# Designing a minibinder against a Phaeodactylibacter PepSY-like protein

The target is a PepSY-like domain-containing protein from Phaeodactylibacter sp., possibly a single domain of it: MKRYALLGILALFAGALLAQEEVPAVVEAAFAAHFPGAGFIEWEDVKDGIYEVDFEQDGKDMMAKFDADGNWVETEIEITETELPEAVWKAITAQFAGYSIDKVETEATTERPLAYKVRLKQKHAEVKVTFSTDGEILKKKEKSGE

The starting design is a 75-residue minibinder: SMEELKKLGSTLMSILSDLAGAGDIPGLEEQKPIAEAKIKELKESGEDNEMTLKIYQRYLKIVIAAIEMLKKAQQ

Backbone model:
């Protein structure tokens, strides 16, 4: 286990690189303040000064990002497909016929308070699409499987 | 024991999250001398309590950071 979901227990020695386990105290403080009651906390490797944490809150899988000063950057929340806006559901049906929905998340950032990330799968293809609440495609990333 | 260390960490992080999430600077300020006293006690005991000491030292650092972060946000 490269990362250890610790509430301050053994974060330093969970079989991960020491640099991975040295999250700035201000970042951990910001996380604690933003997500009280979070469990199964697992910090990812730092990338470009951005600290990413995976956790559970209110029975949902979540991810958040903070910069090195503890400023919030992004939150993602896994939801069910029944929680998708009708407009997003219509866009999927119209533009991705034959794909099944594999995973749905909300995405909040400082620039956009709500978008929907949907992972769509077909026999040999996977597409990640980010939709606005009105069903407009904001971002699309395709991966052709072998 | 590992189970006792996990319970300690969970308890401290729960205290931190409740206080920081509520913006309770006075409560966080009260945690500083509590953590400092535990750190002193563990260092003076002479017993093999390295992991417990590390937990309290980290807790203190996060409490201090939470106070500074909350004071800045109240400007």
């Amino acid at each position: 286990m490269k990362r250890y979901a610790l509430l301050g227990i053994l974060a330093l020695f969970a079989g991960a690189l020491l640099a991975q386990e040295e999250v700035p105290a201000v970042v951990e403080a910001a996380f604690a303040a933003h997500f009280p009651g979070a469990g199964f906390i697992e910090w990812e490797d730092v990338k470009d000064g951005i600290y990413e944490v995976d956790f559970e809150q209110d029975g949902k899988d979540m991810m958040a990002k903070f910069d090195a000063d503890g400023n919030w950057v992004e939150t993602e929340i896994e939801i069910t497909e029944t929680e998708l806006p009708e407009a997003v559901w219509k866009a999927i049906t119209a533009q991705f016929a034959g794909y099944s929905i594999d995973k749905v998340e909300t995405e909040a950032t400082t620039e956009r308070p709500l978008a929907y990330k949907v992972r769509l799968k077909q026999k040999h293809a996977e597409v990640k699409v980010t939709f606005s609440t009105d069903g407009e495609i904001l971002k699309k990333k395709e991966k052709s499987g072998e | 024991s590992m189970e006792e260390l996990k319970k300690l960490g969970s308890t401290l992080m729960s205290i931190l999250s409740d206080l920081a999430g509520a913006g309770d600077i006075p409560g966080l300020e009260e945690q500083k001398p509590i953590a400092e006293a535990k750190i002193k006690e563990l260092k003076e005991s002479g017993e093999d309590n390295e992991m417990t000491l590390k937990i309290y030292q980290r807790y203190l650092k996060i409490v201090i950071a939470a106070i500074e972060m909350l004071k800045k946000a109240q400007q």

The site centers on an alanine-rich target helix running from A25 to A33. Binder helix 3 lays I62, A65 and M69 along it, while R58 pairs with target E28 and M51 reaches target L10. Binder helix 1 adds L16 and A20.

Nothing here is measured: all structures and effects on binding are computed. Each variant is made from, and compared with, the leading design so far, called the incumbent.

## The middle of helix 3

The first variant combines M13D and R58K. Binder M13 has no steady target contact, whereas R58 forms a salt bridge with target E28 and a hydrogen bond to the backbone of V23. The predicted binding outlook is strongly negative, and no reliable pose emerges. Lysine keeps the charge but may not bridge both partners as arginine's broad guanidinium group does. The new aspartate could also be responsible.

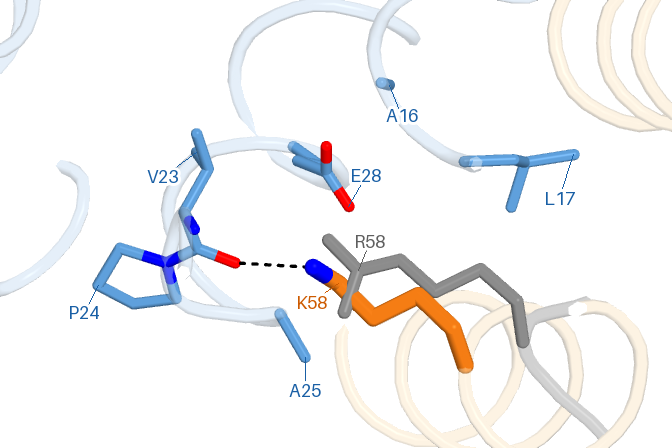
R58K near target V23 and E28, with the old side chain gray, the new one orange and target residues blue. Throughout, dashed lines are the polar contacts of just the one model drawn; the text follows the consensus of the predictions, so the two can differ.

Next come K54Y and I62L. Binder K54 has no lasting partner on the target, while I62 rests against target A25, E28 and A29. The modelled effect on binding is unfavorable, and the pose becomes uncertain. Leucine is just as hydrophobic but branches differently, so shape may matter here, unless the tyrosine is the cause.

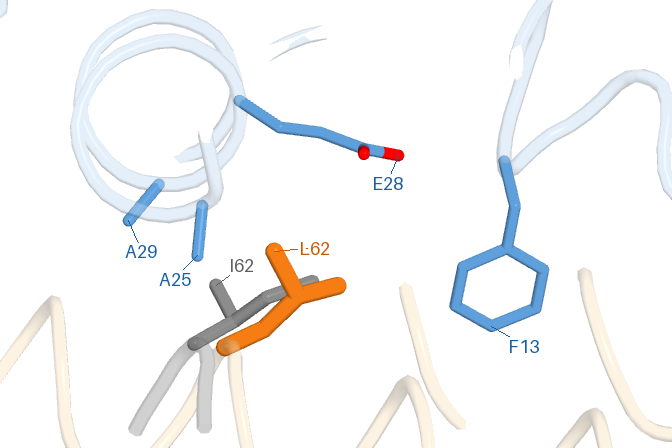
I62L beside target F13, A25, E28 and A29.

K54R and I62S revisit those positions, keeping the charge at 54 and putting a small polar group at 62. They leave a much weaker predicted binder with no settled placement. Serine probably covers too little of the target's alanine surface.

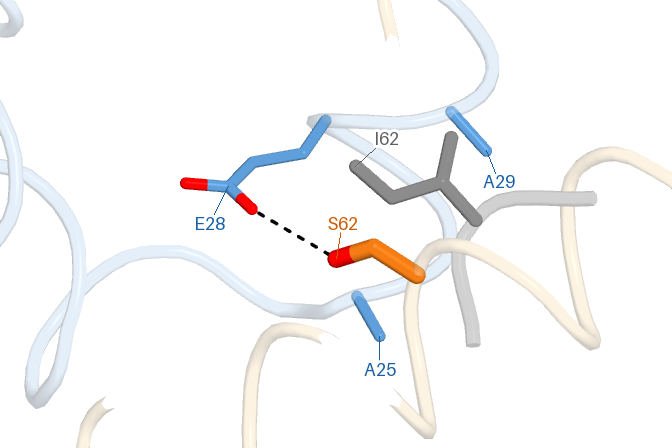
I62S facing target A25, E28 and A29.

M13T arrives with A65V, which enlarges a binder alanine lying against target A25 and V26. The computed outlook is very poor, with no dependable pose. Where helices meet closely, even valine might push them apart, and both new residues are beta-branched, a shape that helices tend to disfavor.

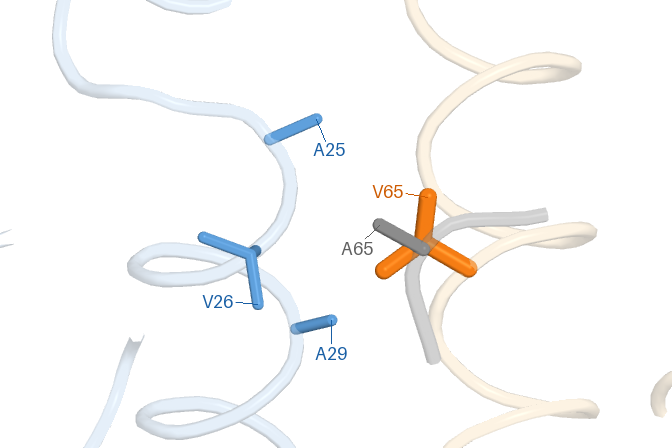
A65V next to target A25, V26 and A29.

M2V, G9E, R58P and I62V change two binder positions with no steady contact, along with the partners of target V23, E28 and the neighboring alanines. The predicted effect is strongly unfavorable, and the binder's position is unresolved. Proline is the obvious suspect, since it cannot form the salt bridge and disrupts helical hydrogen bonding.

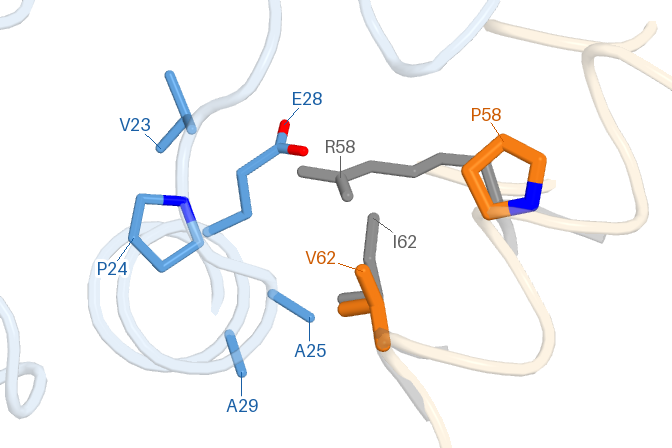
R58P and I62V overlaid on the incumbent's pose, near target V23, A25, E28 and A29.

## Around target A29, A32 and A33

A20L and A66L enlarge two binder alanines, the first touching target A33 and the second just grazing A29. The result is a far weaker modelled binder with no convincing pose. Target alanines offer little in the way of a pocket, so the leucines may have nowhere to go.

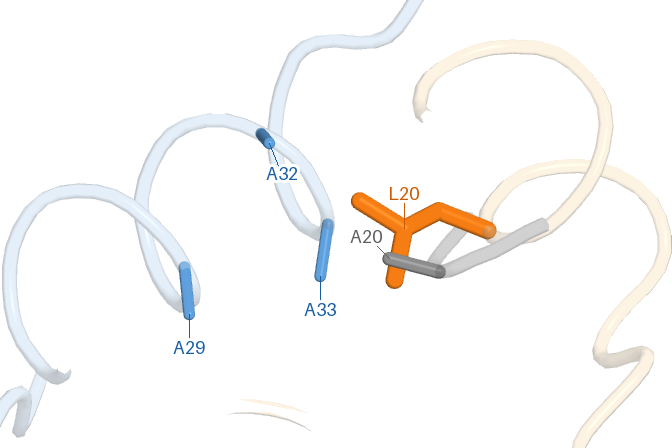
A20L overlaid on the incumbent's pose, near target A29, A32 and A33.

In the K6Y and L16K variant, binder K6 starts without a steady contact and L16 sits against target A32. The predicted outlook is sharply negative, and no clear binding mode appears. Lysine at 16 would put a charge against a nonpolar surface, a plausible cost, though the tyrosine's share is unknown.

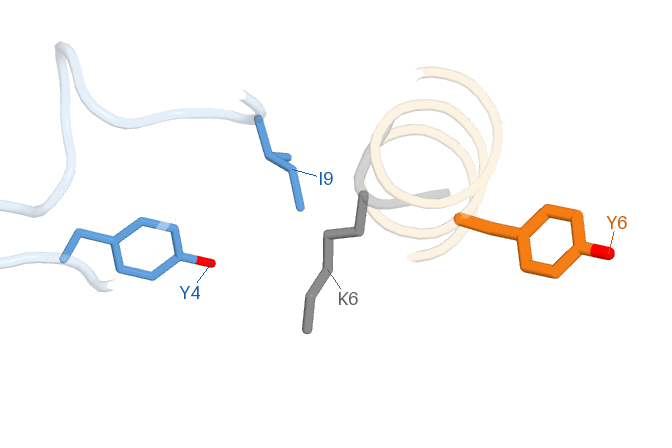
K6Y overlaid on the incumbent's pose, near target Y4 and I9.

A20Y and A65M replace the binder alanines facing target A33 and the A25–V26 pair. The computed effect on binding is heavily unfavorable, without a trustworthy pose. Crowding would fit both this result and the earlier enlargements at these positions.

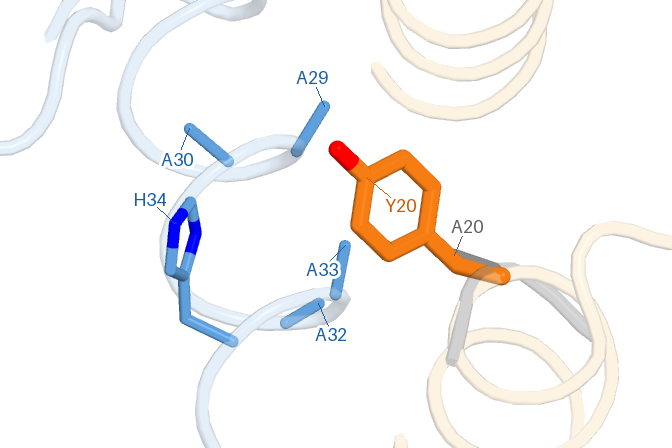
A20Y overlaid on the incumbent's pose, near target A29, A32, A33 and H34.

## Along both binder helices

R58W and I62H put rings in place of the two binder residues that meet target E28. They leave a much weaker predicted binder that cannot be placed reliably. Tryptophan cannot supply the salt bridge, and flat, polar histidine is probably a poor substitute for isoleucine.

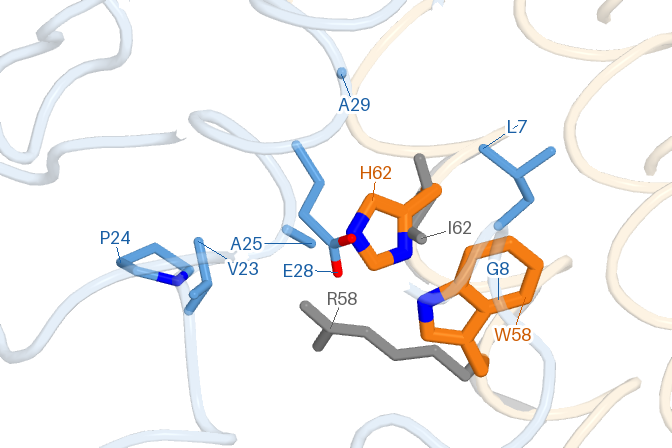
R58W and I62H overlaid on the incumbent's pose, near target V23, A25, E28 and A29.

M13T returns with S17V. Binder M13 has no steady contact, and S17 only brushes target A32, P36 and G37. The modelled outlook is strongly negative, with the pose undetermined. Such light contacts do not explain the drop, although two beta-branched residues a turn apart might strain helix 1.

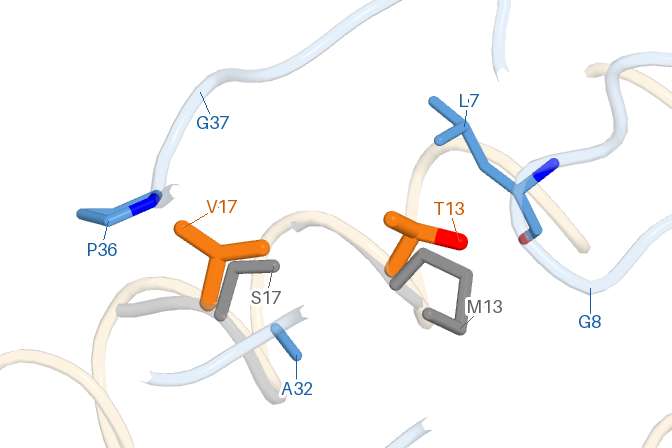
S17V and M13T overlaid on the incumbent's pose, near target L7, A32, P36 and G37.

M13F, M51S, I62V and A65F come together. Binder M13 lacks a steady partner, M51 touches target L10, and I62 and A65 cover the stretch from A25 to A29. The predicted effect is very unfavorable, and no firm pose results. Phenylalanine may overcrowd position 65, while the smaller residues at 51 and 62 could give up packing.

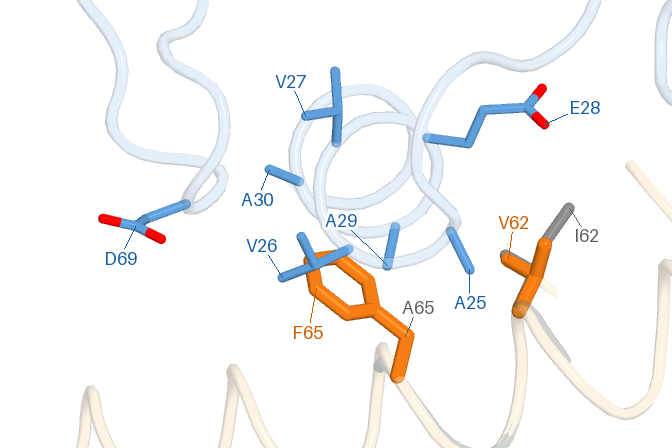
I62V and A65F overlaid on the incumbent's pose, near target A25, V26, E28 and A29.

K54F and I62T alter the unengaged binder lysine and the isoleucine over target A25, E28 and A29. This leaves a far weaker computed binder, again of uncertain placement. Threonine keeps the branching but is smaller and more polar, which may suit this patch badly. The phenylalanine's role cannot be separated out.

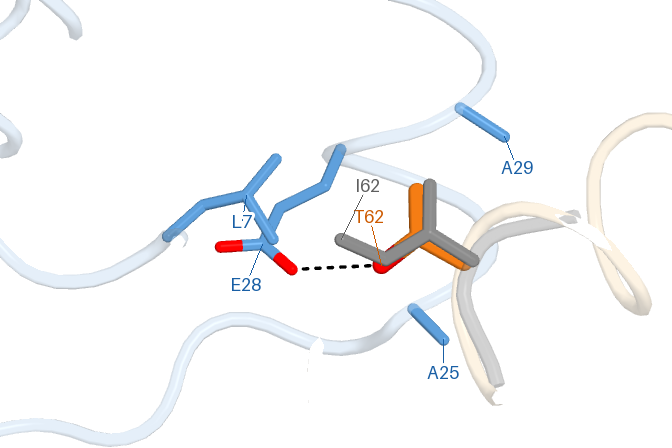
I62T beside target A25, E28 and A29.

## The edges of the site

K6I and M69L change a binder lysine with no steady contact and a methionine lying on target A29 and A30. The predicted binding outlook is positive, and this variant becomes the incumbent.

The pose shifts. Binder L69 keeps the contact with A30, and I6 lightly touches target G8. Elsewhere, binder S17 gains a hydrogen bond to the backbone of target G37, and R58 leans against target F13. The benefit may come from this repositioning, and neither mutation can be credited alone.

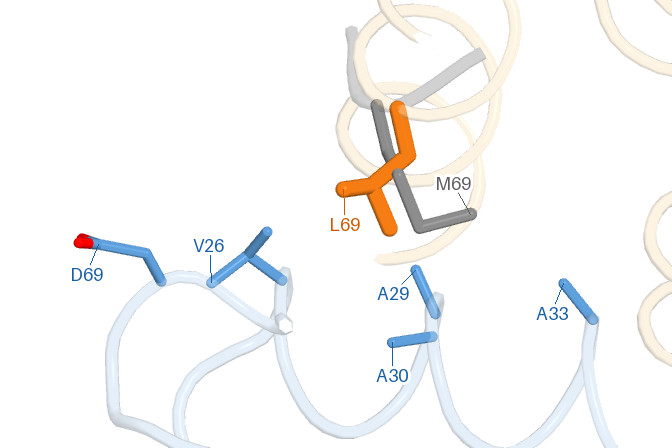
M69L among target V26, A29, A30 and A33.

L5N and G21S follow. Binder L5 grazes target L12, while G21 skims target A32, A33 and P36. The modelled effect on binding is favorable, so both mutations are carried forward.

Binder N5 has no steady contact, but S21 now nestles against target A33 and P36. As the pose moves, binder K54 meets target L17, S17 loses its bond to G37, and M13 and R58 lose contact with target F13. Serine plausibly fills a small space that glycine leaves open, though the gain belongs to the pair.

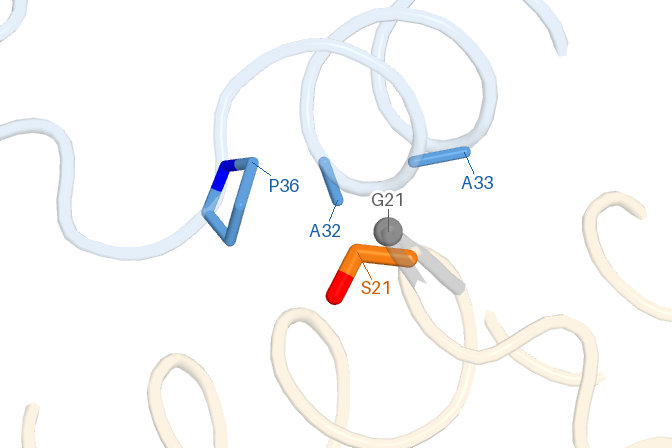
G21S beside target A32, A33 and P36.

## Facing target L12 and F13

The next variant carries G9A, E47G, K61E and L70A. Binder G9 and K61 lightly touch target L12 and A25 respectively, while E47, in a loop, and L70 have no steady contact. These mutations leave a stronger predicted binder, which takes over as incumbent.

Binder A9 now presses against target F13. E61 still only grazes A25, and G47 and A70 remain unengaged. With another shift in pose, binder S17 settles against target P36 and I55 loses contact with F13. Alanine adds a methyl group for packing and favors a helix more than glycine does, a reasonable explanation, although the other mutations may contribute.

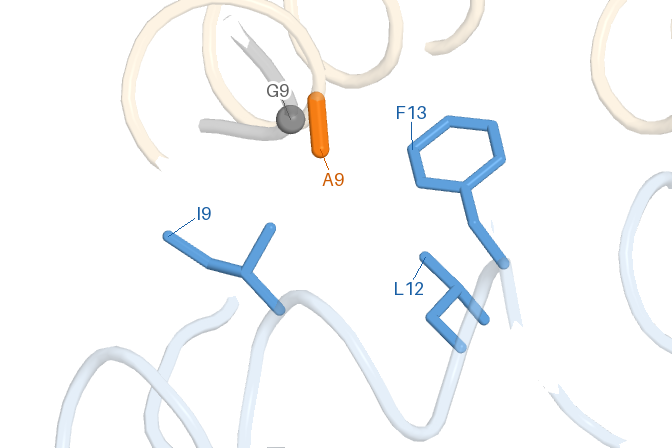
G9A facing target I9, L12 and F13.

L12Q, M13K, S17N and R58H are tried on this incumbent. Binder L12 brushes target F13, and M13 now lies against target L12 and F13. Binder S17 touches target A32 and P36 and hydrogen-bonds to the A32 backbone. R58 contacts target F13 and A25 while keeping its links to V23 and E28.

The computed outlook is strongly negative, with no reliable pose, and the incumbent stays. Lysine probably suits the hydrophobic patch poorly, and histidine lacks arginine's reach and dependable charge.

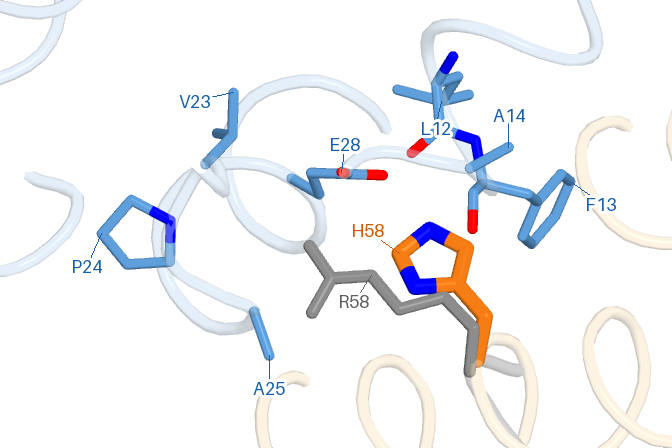
R58H overlaid on the incumbent's pose, near target F13, V23, A25 and E28.

E3K, I6E, A9V and I62D involve one binder position without a steady contact and three with partners: I6 meets target L6, A9 meets F13, and I62 meets A25, E28 and A29. The predicted effect is severely unfavorable, and the pose is unresolved. Two acids replace hydrophobic contacts, and D62 may also repel target E28.

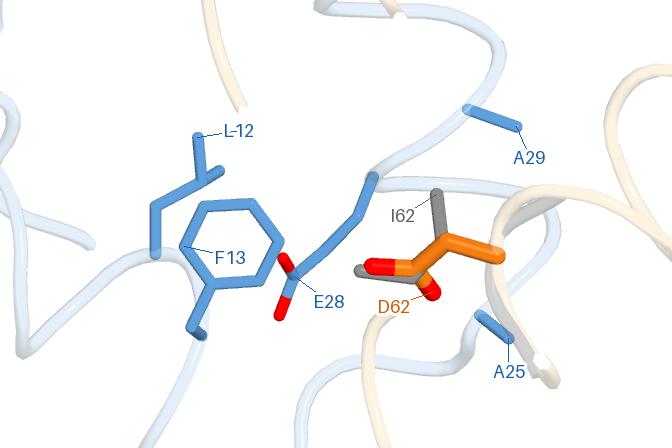
I62D overlaid on the incumbent's pose, near target A25, E28 and A29.

## What the target wants

The best design carries L5N, K6I, G9A, G21S, E47G, K61E, M69L and L70A. Its predicted binding is far better than the starting design's, and its interface is modelled with confidence.

Final sequence: SMEENIKLASTLMSILSDLASAGDIPGLEEQKPIAEAKIKELKESGGDNEMTLKIYQRYLEIVIAAIELAKKAQQ

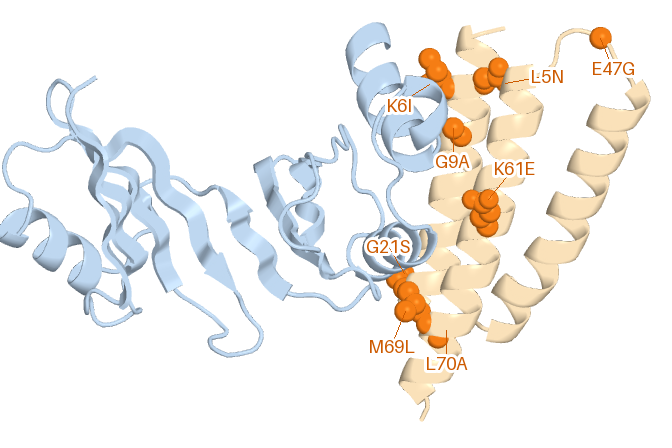
The final complex, with the target pale blue, the binder pale orange and side chains that differ from the start as orange spheres.

Because every variant changes several residues, the lessons for single positions are inferences.

On binder helix 3, the predictions favor arginine at 58, joining target E28 and the V23 backbone, and isoleucine at 62, over A25, E28 and A29. Every variant replacing either falls behind. They also favor a small alanine at 65 and accommodate leucine at 69, which ends up against target V26, A29 and A30.

Around target A32, A33 and P36, the modelled preference is for binder L16 followed by small side chains: S17, with its hydrogen bond to the target backbone, A20 and S21.

The target's earlier hydrophobic helix is met mostly by nonpolar or aromatic side chains. Binder I6 covers target L6 and M51 covers L17, while A9, M13, Y59 and R58 gather around target F13.

The predictions argue against bulk at binder positions 20 and 65, charges on the hydrophobic contacts at 6, 13, 16 and 62, and proline within helix 3.